A tryptophan on a β-strand lay at the heart of this site on the ribosomal silencing factor RsfS from Pasteurellaceae, with acidic, aliphatic and other aromatic residues around it. The binder was an antibody Fv. Every structure and binding outcome here was a prediction, with no measurement behind it.

The target sequence was: MRERNVEQNLVEFLTKTLDDLKAQDILAIDVKGKSSITDTMILATGTSSRHVASTAERLITEAKQAGFEVFGDEGKAVADWIVVDFGQAIVHLLQSDSREMYQLEKLWA

The starting antibody was: VH: QVQLQQSGPRLVRPSQTLSLTCAISGDSISNRLTFESWIRQSPSRGLEWLGRTHSFLLANNDYAVSVKSRITVNPDTSRNQFTLQLNSVTPEDTALYYCARESLPNPGSLIWGQGTLVTVSS VL: QSALTQPASVSGSPGQSITISCTGTSSDVRRINPISWYQQHPDKAPKVLLYEASKRASGVSSRFSGSKSGNTASLTISGLQAEDQADYHCSSWNFTEPGVFGGGTKLTVL

Co-folded model of the target and the binder:
Amino acid sequence: MRERNVEQNLVEFLTKTLDDLKAQDILAIDVKGKSSITDTMILATGTSSRHVASTAERLITEAKQAGFEVFGDEGKAVADWIVVDFGQAIVHLLQSDSREMYQLEKLWA
Amino acid sequence: QVQLQQSGPRLVRPSQTLSLTCAISGDSISNRLTFESWIRQSPSRGLEWLGRTHSFLLANNDYAVSVKSRITVNPDTSRNQFTLQLNSVTPEDTALYYCARESLPNPGSLIWGQGTLVTVSS
Amino acid sequence: QSALTQPASVSGSPGQSITISCTGTSSDVRRINPISWYQQHPDKAPKVLLYEASKRASGVSSRFSGSKSGNTASLTISGLQAEDQADYHCSSWNFTEPGVFGGGTKLTVL
Repeated sequence: MRERNVEQNLVEFLTKTLDDLKAQDILAIDVKGKSSITDTMILATGTSSRHVASTAERLITEAKQAGFEVFGDEGKAVADWIVVDFGQAIVHLLQSDSREMYQLEKLWA
Repeated sequence: QVQLQQSGPRLVRPSQTLSLTCAISGDSISNRLTFESWIRQSPSRGLEWLGRTHSFLLANNDYAVSVKSRITVNPDTSRNQFTLQLNSVTPEDTALYYCARESLPNPGSLIWGQGTLVTVSS
Repeated sequence: QSALTQPASVSGSPGQSITISCTGTSSDVRRINPISWYQQHPDKAPKVLLYEASKRASGVSSRFSGSKSGNTASLTISGLQAEDQADYHCSSWNFTEPGVFGGGTKLTVL
């Protein structure tokens, strides 16, 4: 019960923050029973590598300020795909070409 | 800087289990954004990707069809390493074995271990 | 189709450019995407040069470049140097099964 409420608050926070930062095509996917390490995958599209990088940095900063833990991040050097681990949710922020190439949402369909 | 160091026996008898270990330095095996793989190389088959941990994206590891019934790849968080177990080996499993590691948003950007030549013979 | 097709060997003189091809089956675009390239000197482990067809790994010279068209990826090495003499492997990455490697290409620098 308490753990589920924390996850819902985290997913709602991440989704709203991504929307406020103008990320596109935001999709939250319930992966309980499909992933061994998290409960929700959140996909979002940025319009450029600069937008992807700035969005990821702002998301991390704002999540920490809101009291959420950040377990790690990868991909900032190239920024066509950045992954941020928030524990109960993992955010994938991709440029549109990368979003179309990998089609990550199909892994959990 | 992340480095991989392999260890394990260099001679294994047919029908036994080949066990190899890959120790990670410069990062934690518990990093949830990485994949760990075993790859082997032989003159007759070249490079073969045998197995990969997939716990970040999917619940199950990926194994090549040719070895799927005999292979297990497992992390060992207490020793910051991961292992290969290949059961019921035959001389056709003689090869140079590599461990490898990559980060999720950079698929294929592998860091390789130094290699371990394993001979399977009586 | 279980493997990516590469020429068995290529050669070039110092200062020249050469291209190594890597071709997958026409029916499996995902087996070609993303494509990686690895350099392997004798008795050494492979080292990544490129991933996602054209992205250079950290510390890799800009003499190495990559492209993809249809079912064929290409590695181009410009300004050939003696130390470029090695085996070159392509591979495809896949989310749901281990990737596949090409048969490898031996580059001789004349």

Numbering ran sequentially along each chain, making that tryptophan target W81. Each round altered the best design so far, which I will call the template.

Round one replaced heavy-chain P with L at position 105, and predicted binding deteriorated. The proline, in CDR-H3, had rested against target E74, G75, W81 and V83. The leucine variant could not be placed reliably, so its contacts offered no explanation. The template stayed.

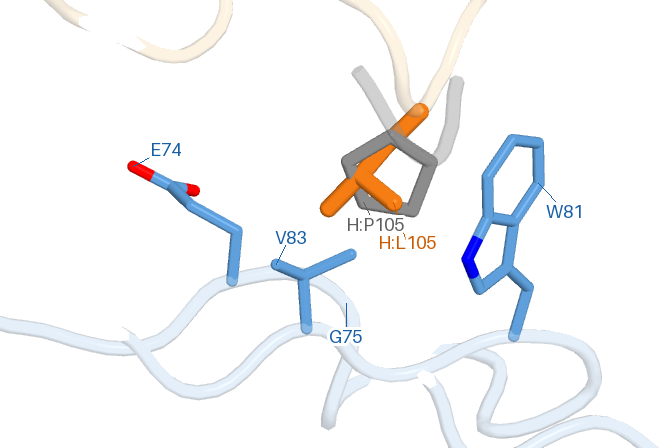
Heavy-chain P to L at position 105, with the old side chain gray, the new one orange, and target E74, G75, W81 and V83 blue. Here and below, any dashes link polar atoms that lie close in one sampled model; the discussion ignores those that don't recur across predictions.

Round two swapped in heavy-chain L to S at position 58 and N to Y at position 106, leaving a far stronger predicted binder. In CDR-H2, the leucine had only grazed the target, whereas the serine lay against target K34 and made a backbone-to-backbone hydrogen bond with it. The asparagine had lacked a steady partner; the tyrosine met target E74 and G75, hydrogen bonding to the former and to the latter's backbone. Either replacement could have supplied the gain, and both entered the template.

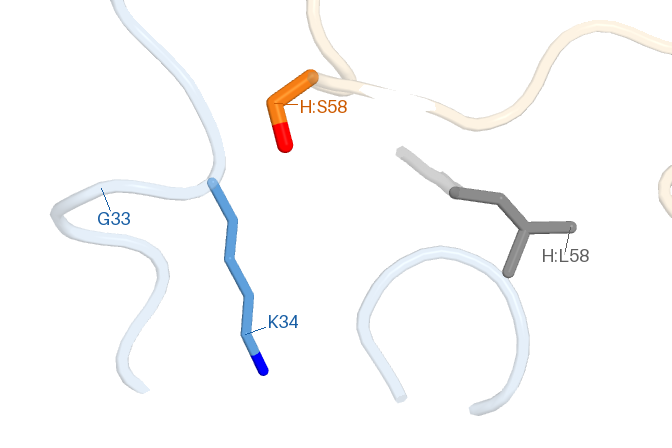
Heavy-chain L to S at position 58 beside target G33 and K34, with the old binder laid onto the new pose.

Round three combined heavy-chain P to D at position 105 with light-chain E to H at position 52. The change badly hurt modelled binding. The aspartate hydrogen bonded to the backbone of target G75 and K76, but brought negative charge beside target E74. The histidine gave up the glutamate's packing and hydrogen bond with target Y102, and the pose shifted. Repulsion and the lost bond were both plausible causes. Neither replacement was kept.

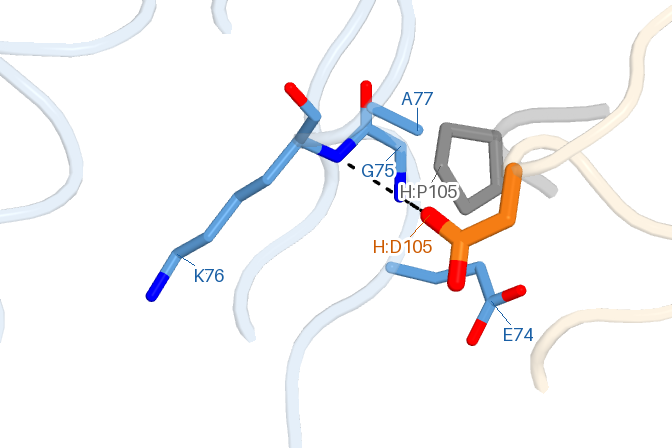
Heavy-chain P to D at position 105 near target E74, G75, K76 and A77, with the old binder superimposed on the new pose.

Round four tried light-chain P to F at position 34, which was predicted to bind better than the template. Both side chains lay against target Y102, where an aromatic ring may have offered a broader surface. The pose also moved: heavy-chain N31 gained a hydrogen bond to target E74 as heavy-chain Y106 lost its own, so the benefit may have been partly indirect. The phenylalanine was carried forward.

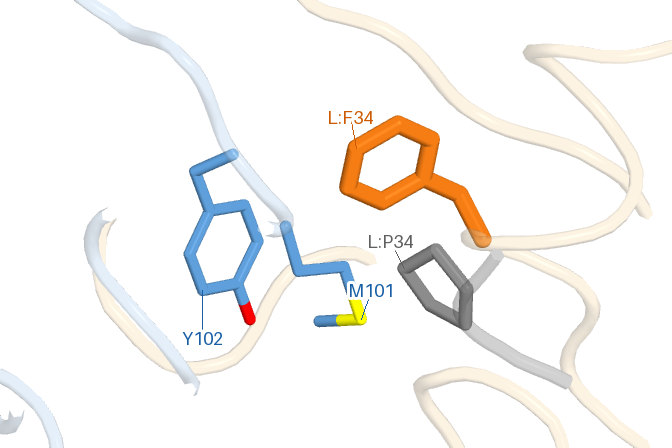
Light-chain P to F at position 34 beside target M101 and Y102.

In round five, after heavy-chain P to H at position 105, computed binding deteriorated sharply. Histidine kept the proline's neighbours and added a hydrogen bond to the backbone of target W81, so local contacts did not explain its rejection, although heavy-chain N31 lost its bond to target E74. Taken with leucine and aspartate, this suggested that the loop depended on proline's compact, rigid ring.

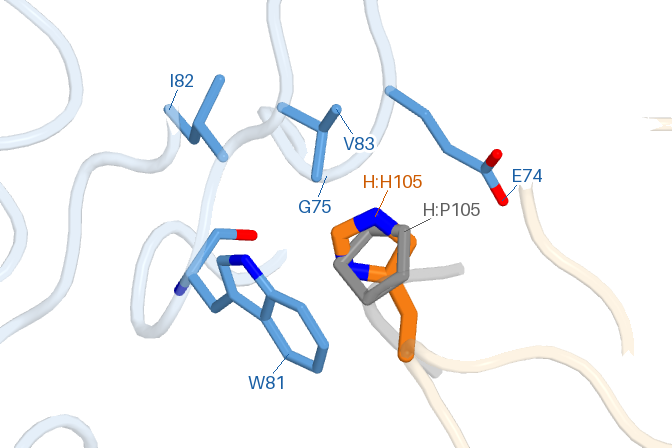
Heavy-chain P to H at position 105 among target E74, G75, W81, I82 and V83.

Round six swapped in heavy-chain Y to I at position 106, leaving a much weaker predicted binder. The tyrosine had covered target G75 and V78 and hydrogen bonded to the G75 backbone. Isoleucine found no lasting contact, perhaps because its short, branched side chain could not reach that loop. Tyrosine stayed.

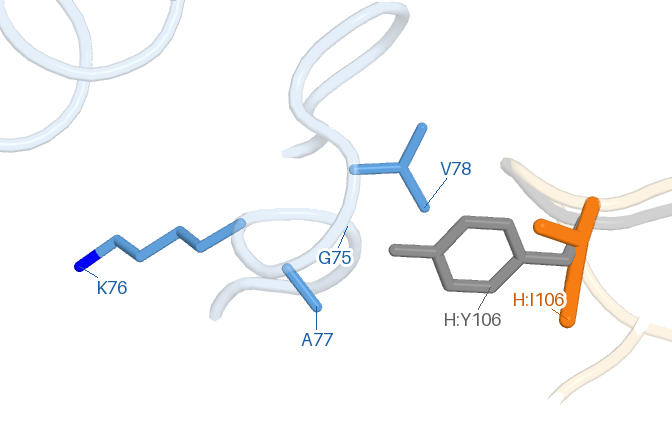
Heavy-chain Y to I at position 106 by target G75, K76, A77 and V78.

Round seven paired heavy-chain F to Y at position 56 with Y to F at position 106, a change that hurt predicted binding. The new tyrosine lacked the earlier backbone hydrogen bond to target S35 and merely brushed target I37. The new phenylalanine still covered target G75 and V78, but had no hydroxyl to bond with the backbone. The two costs could not be separated, and the template stood.

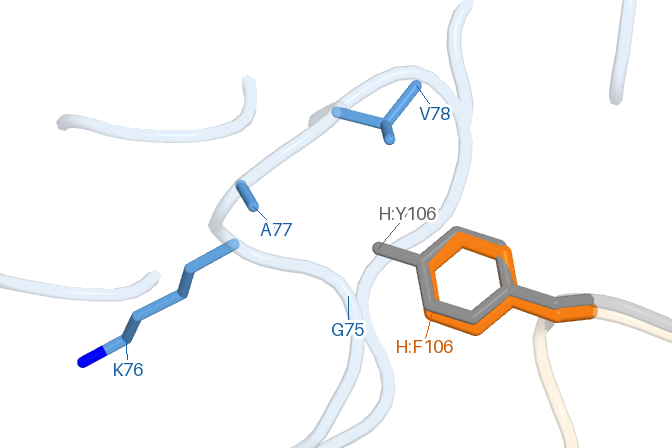
Heavy-chain Y to F at position 106 by target G75, K76, A77 and V78.

Round eight made heavy-chain R to A at position 32, which was expected to bind worse than the template. This CDR-H1 arginine had formed a salt bridge with target D85 and a hydrogen bond to the backbone of target I37. Alanine, small and uncharged, made neither, which probably accounted for the drop. Arginine was retained.

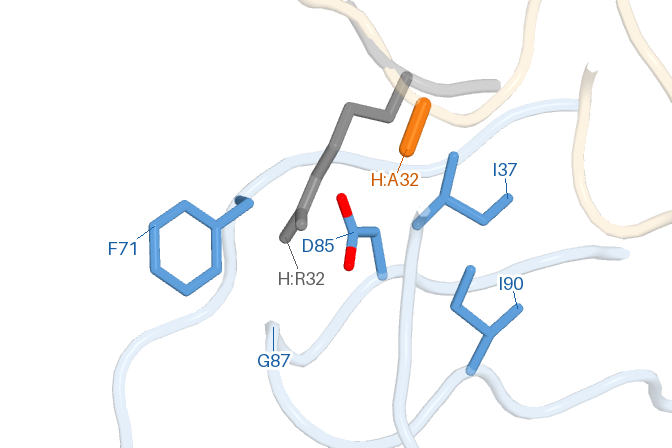
Heavy-chain R to A at position 32 among target I37, F71, D85, G87 and I90.

In round nine, after heavy-chain L to V at position 104, modelled binding improved. Leucine had touched target W81 and V83, while valine kept only W81. Elsewhere, however, heavy-chain L33 reached target V84 and heavy-chain H54 reached target I37. The smaller side chain may have let neighbouring loops settle closer. Valine joined the template.

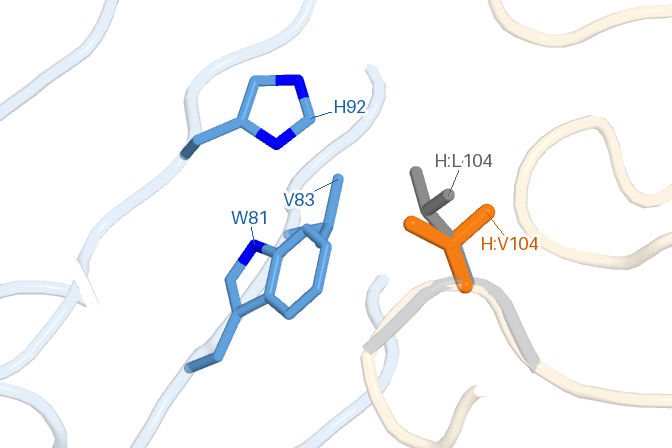
Heavy-chain L to V at position 104 near target W81, V83 and H92.

Round ten swapped in heavy-chain L to H at position 33, giving a far weaker binder in the prediction. Leucine had nestled among target D73, E74, V83, V84, D85 and I90, and histidine held only E74 and V83. A flat, polar ring seemed ill suited to this partly hydrophobic patch, and it was dropped.

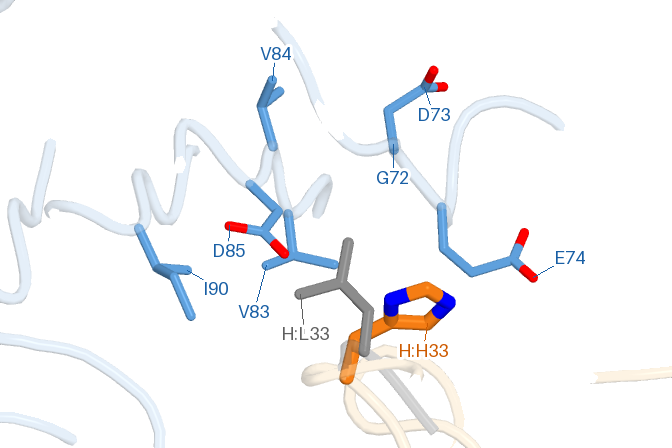
Heavy-chain L to H at position 33 among target D73, E74, V83, V84, D85 and I90.

Round eleven tried heavy-chain L to Y at position 33, and the change greatly hurt computed binding. Tyrosine hydrogen bonded to the backbone of target G72, but lost the leucine's contacts with target V83, V84 and I90. The new bond apparently could not repay that hydrophobic packing, and leucine remained.

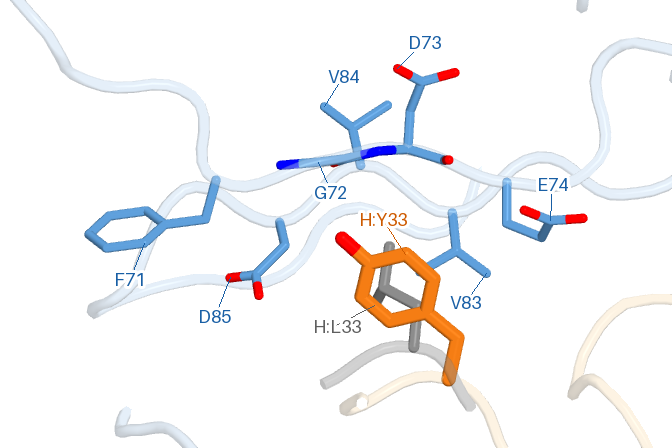
Heavy-chain L to Y at position 33 near target G72, D73, E74, V83, V84 and D85.

Round twelve joined heavy-chain L to Y at position 33 with light-chain F to L at position 95. Relative to the template, the pair was predicted to bind far worse. This time tyrosine hydrogen bonded to target D85, again without reaching target V84 or I90. In CDR-L3, leucine kept target Y102 and gained W81, but let go of target L104 and L107. Since tyrosine alone had fared so poorly, the light-chain replacement's share was unclear. Both were set aside.

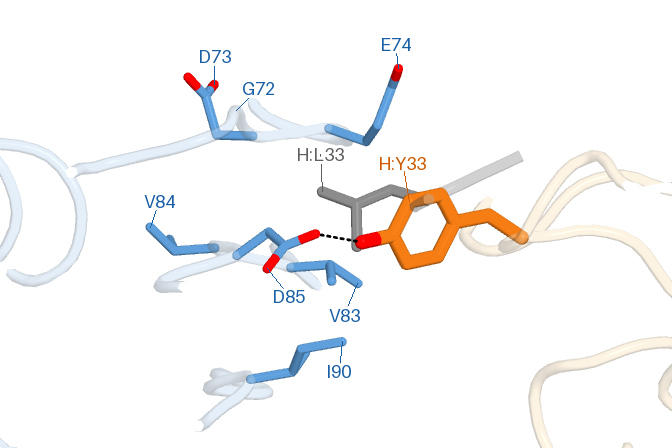
Heavy-chain L to Y at position 33 among target D73, E74, V83, V84, D85 and I90.

In round thirteen, after light-chain E to W at position 52, predicted binding deteriorated steeply. The CDR-L2 glutamate, despite lying near the like-charged target D80, had leaned on target M101 and Y102 and hydrogen bonded to the latter. In a shifted pose, tryptophan lay instead against target G72, D73, E74, V83 and D85. Its bulk probably did not fit the original arrangement, and the template was unchanged.

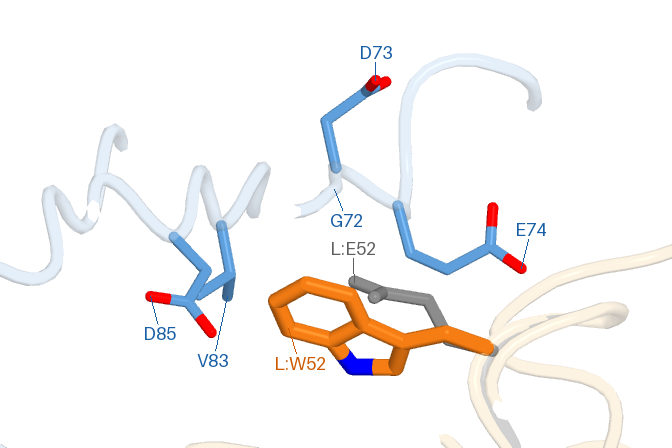
Light-chain E to W at position 52 with target G72, D73, E74, V83 and D85, the old binder overlaid on the new pose.

Round fourteen swapped in heavy-chain R to E at position 32 and L to I at position 33, leaving a much weaker modelled binder. Glutamate lost the arginine's links to target D85 and the I37 backbone, the pose moved, and isoleucine ended up against target M41 and W108. Charge reversal near target D85 was a likely contributor, though isoleucine's different branching could also have mattered. Neither was kept.

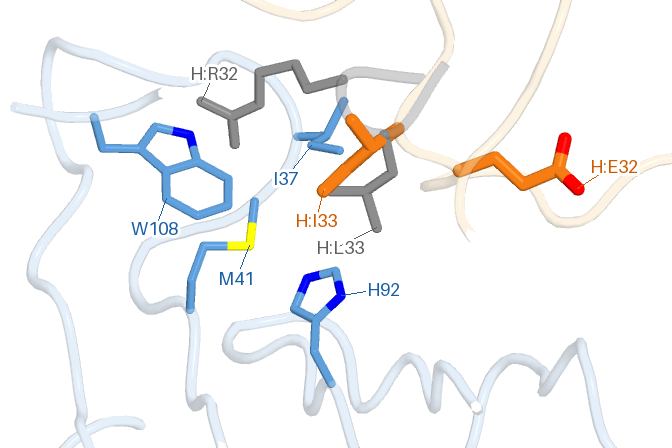
Heavy-chain R to E at position 32 and L to I at position 33 with target I37, M41, H92 and W108, the old binder laid onto the new pose.

The best design was therefore the template from round nine, carrying heavy-chain S58, V104 and Y106 and light-chain F34. It was predicted to bind far better than the start, with a confidently modelled interface.

Its sequence was: VH: QVQLQQSGPRLVRPSQTLSLTCAISGDSISNRLTFESWIRQSPSRGLEWLGRTHSFLSANNDYAVSVKSRITVNPDTSRNQFTLQLNSVTPEDTALYYCARESVPYPGSLIWGQGTLVTVSS VL: QSALTQPASVSGSPGQSITISCTGTSSDVRRINFISWYQQHPDKAPKVLLYEASKRASGVSSRFSGSKSGNTASLTISGLQAEDQADYHCSSWNFTEPGVFGGGTKLTVL

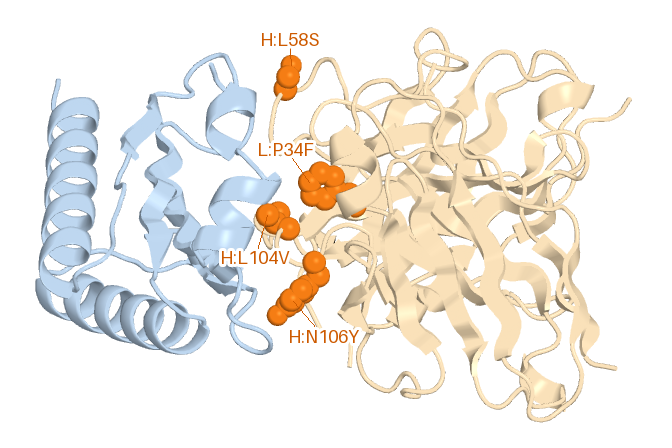
The whole final complex, with the target pale blue, the binder pale orange and side chains that differ from the start as orange spheres.

So what did this target want? Over its strands and adjoining loop, the predictions favored compact nonpolar side chains, heavy-chain L33, V104 and P105, with heavy-chain Y106 offering a ring and a hydroxyl to target G75. They favored a positive heavy-chain R32 opposite target D85. Heavy-chain F56 and S58 bonded through their backbones to target S35 and K34, though neither position was varied alone.

Around target Y102, the preferred design placed aromatic light-chain F34 and F95 and a hydrogen-bonding light-chain E52, while light-chain K55 paired with target D80. The predictions argued against polar rings at heavy-chain position 33, great bulk at light-chain position 52, new acids facing target E74 or D85, and giving up heavy-chain P105, even for an extra hydrogen bond.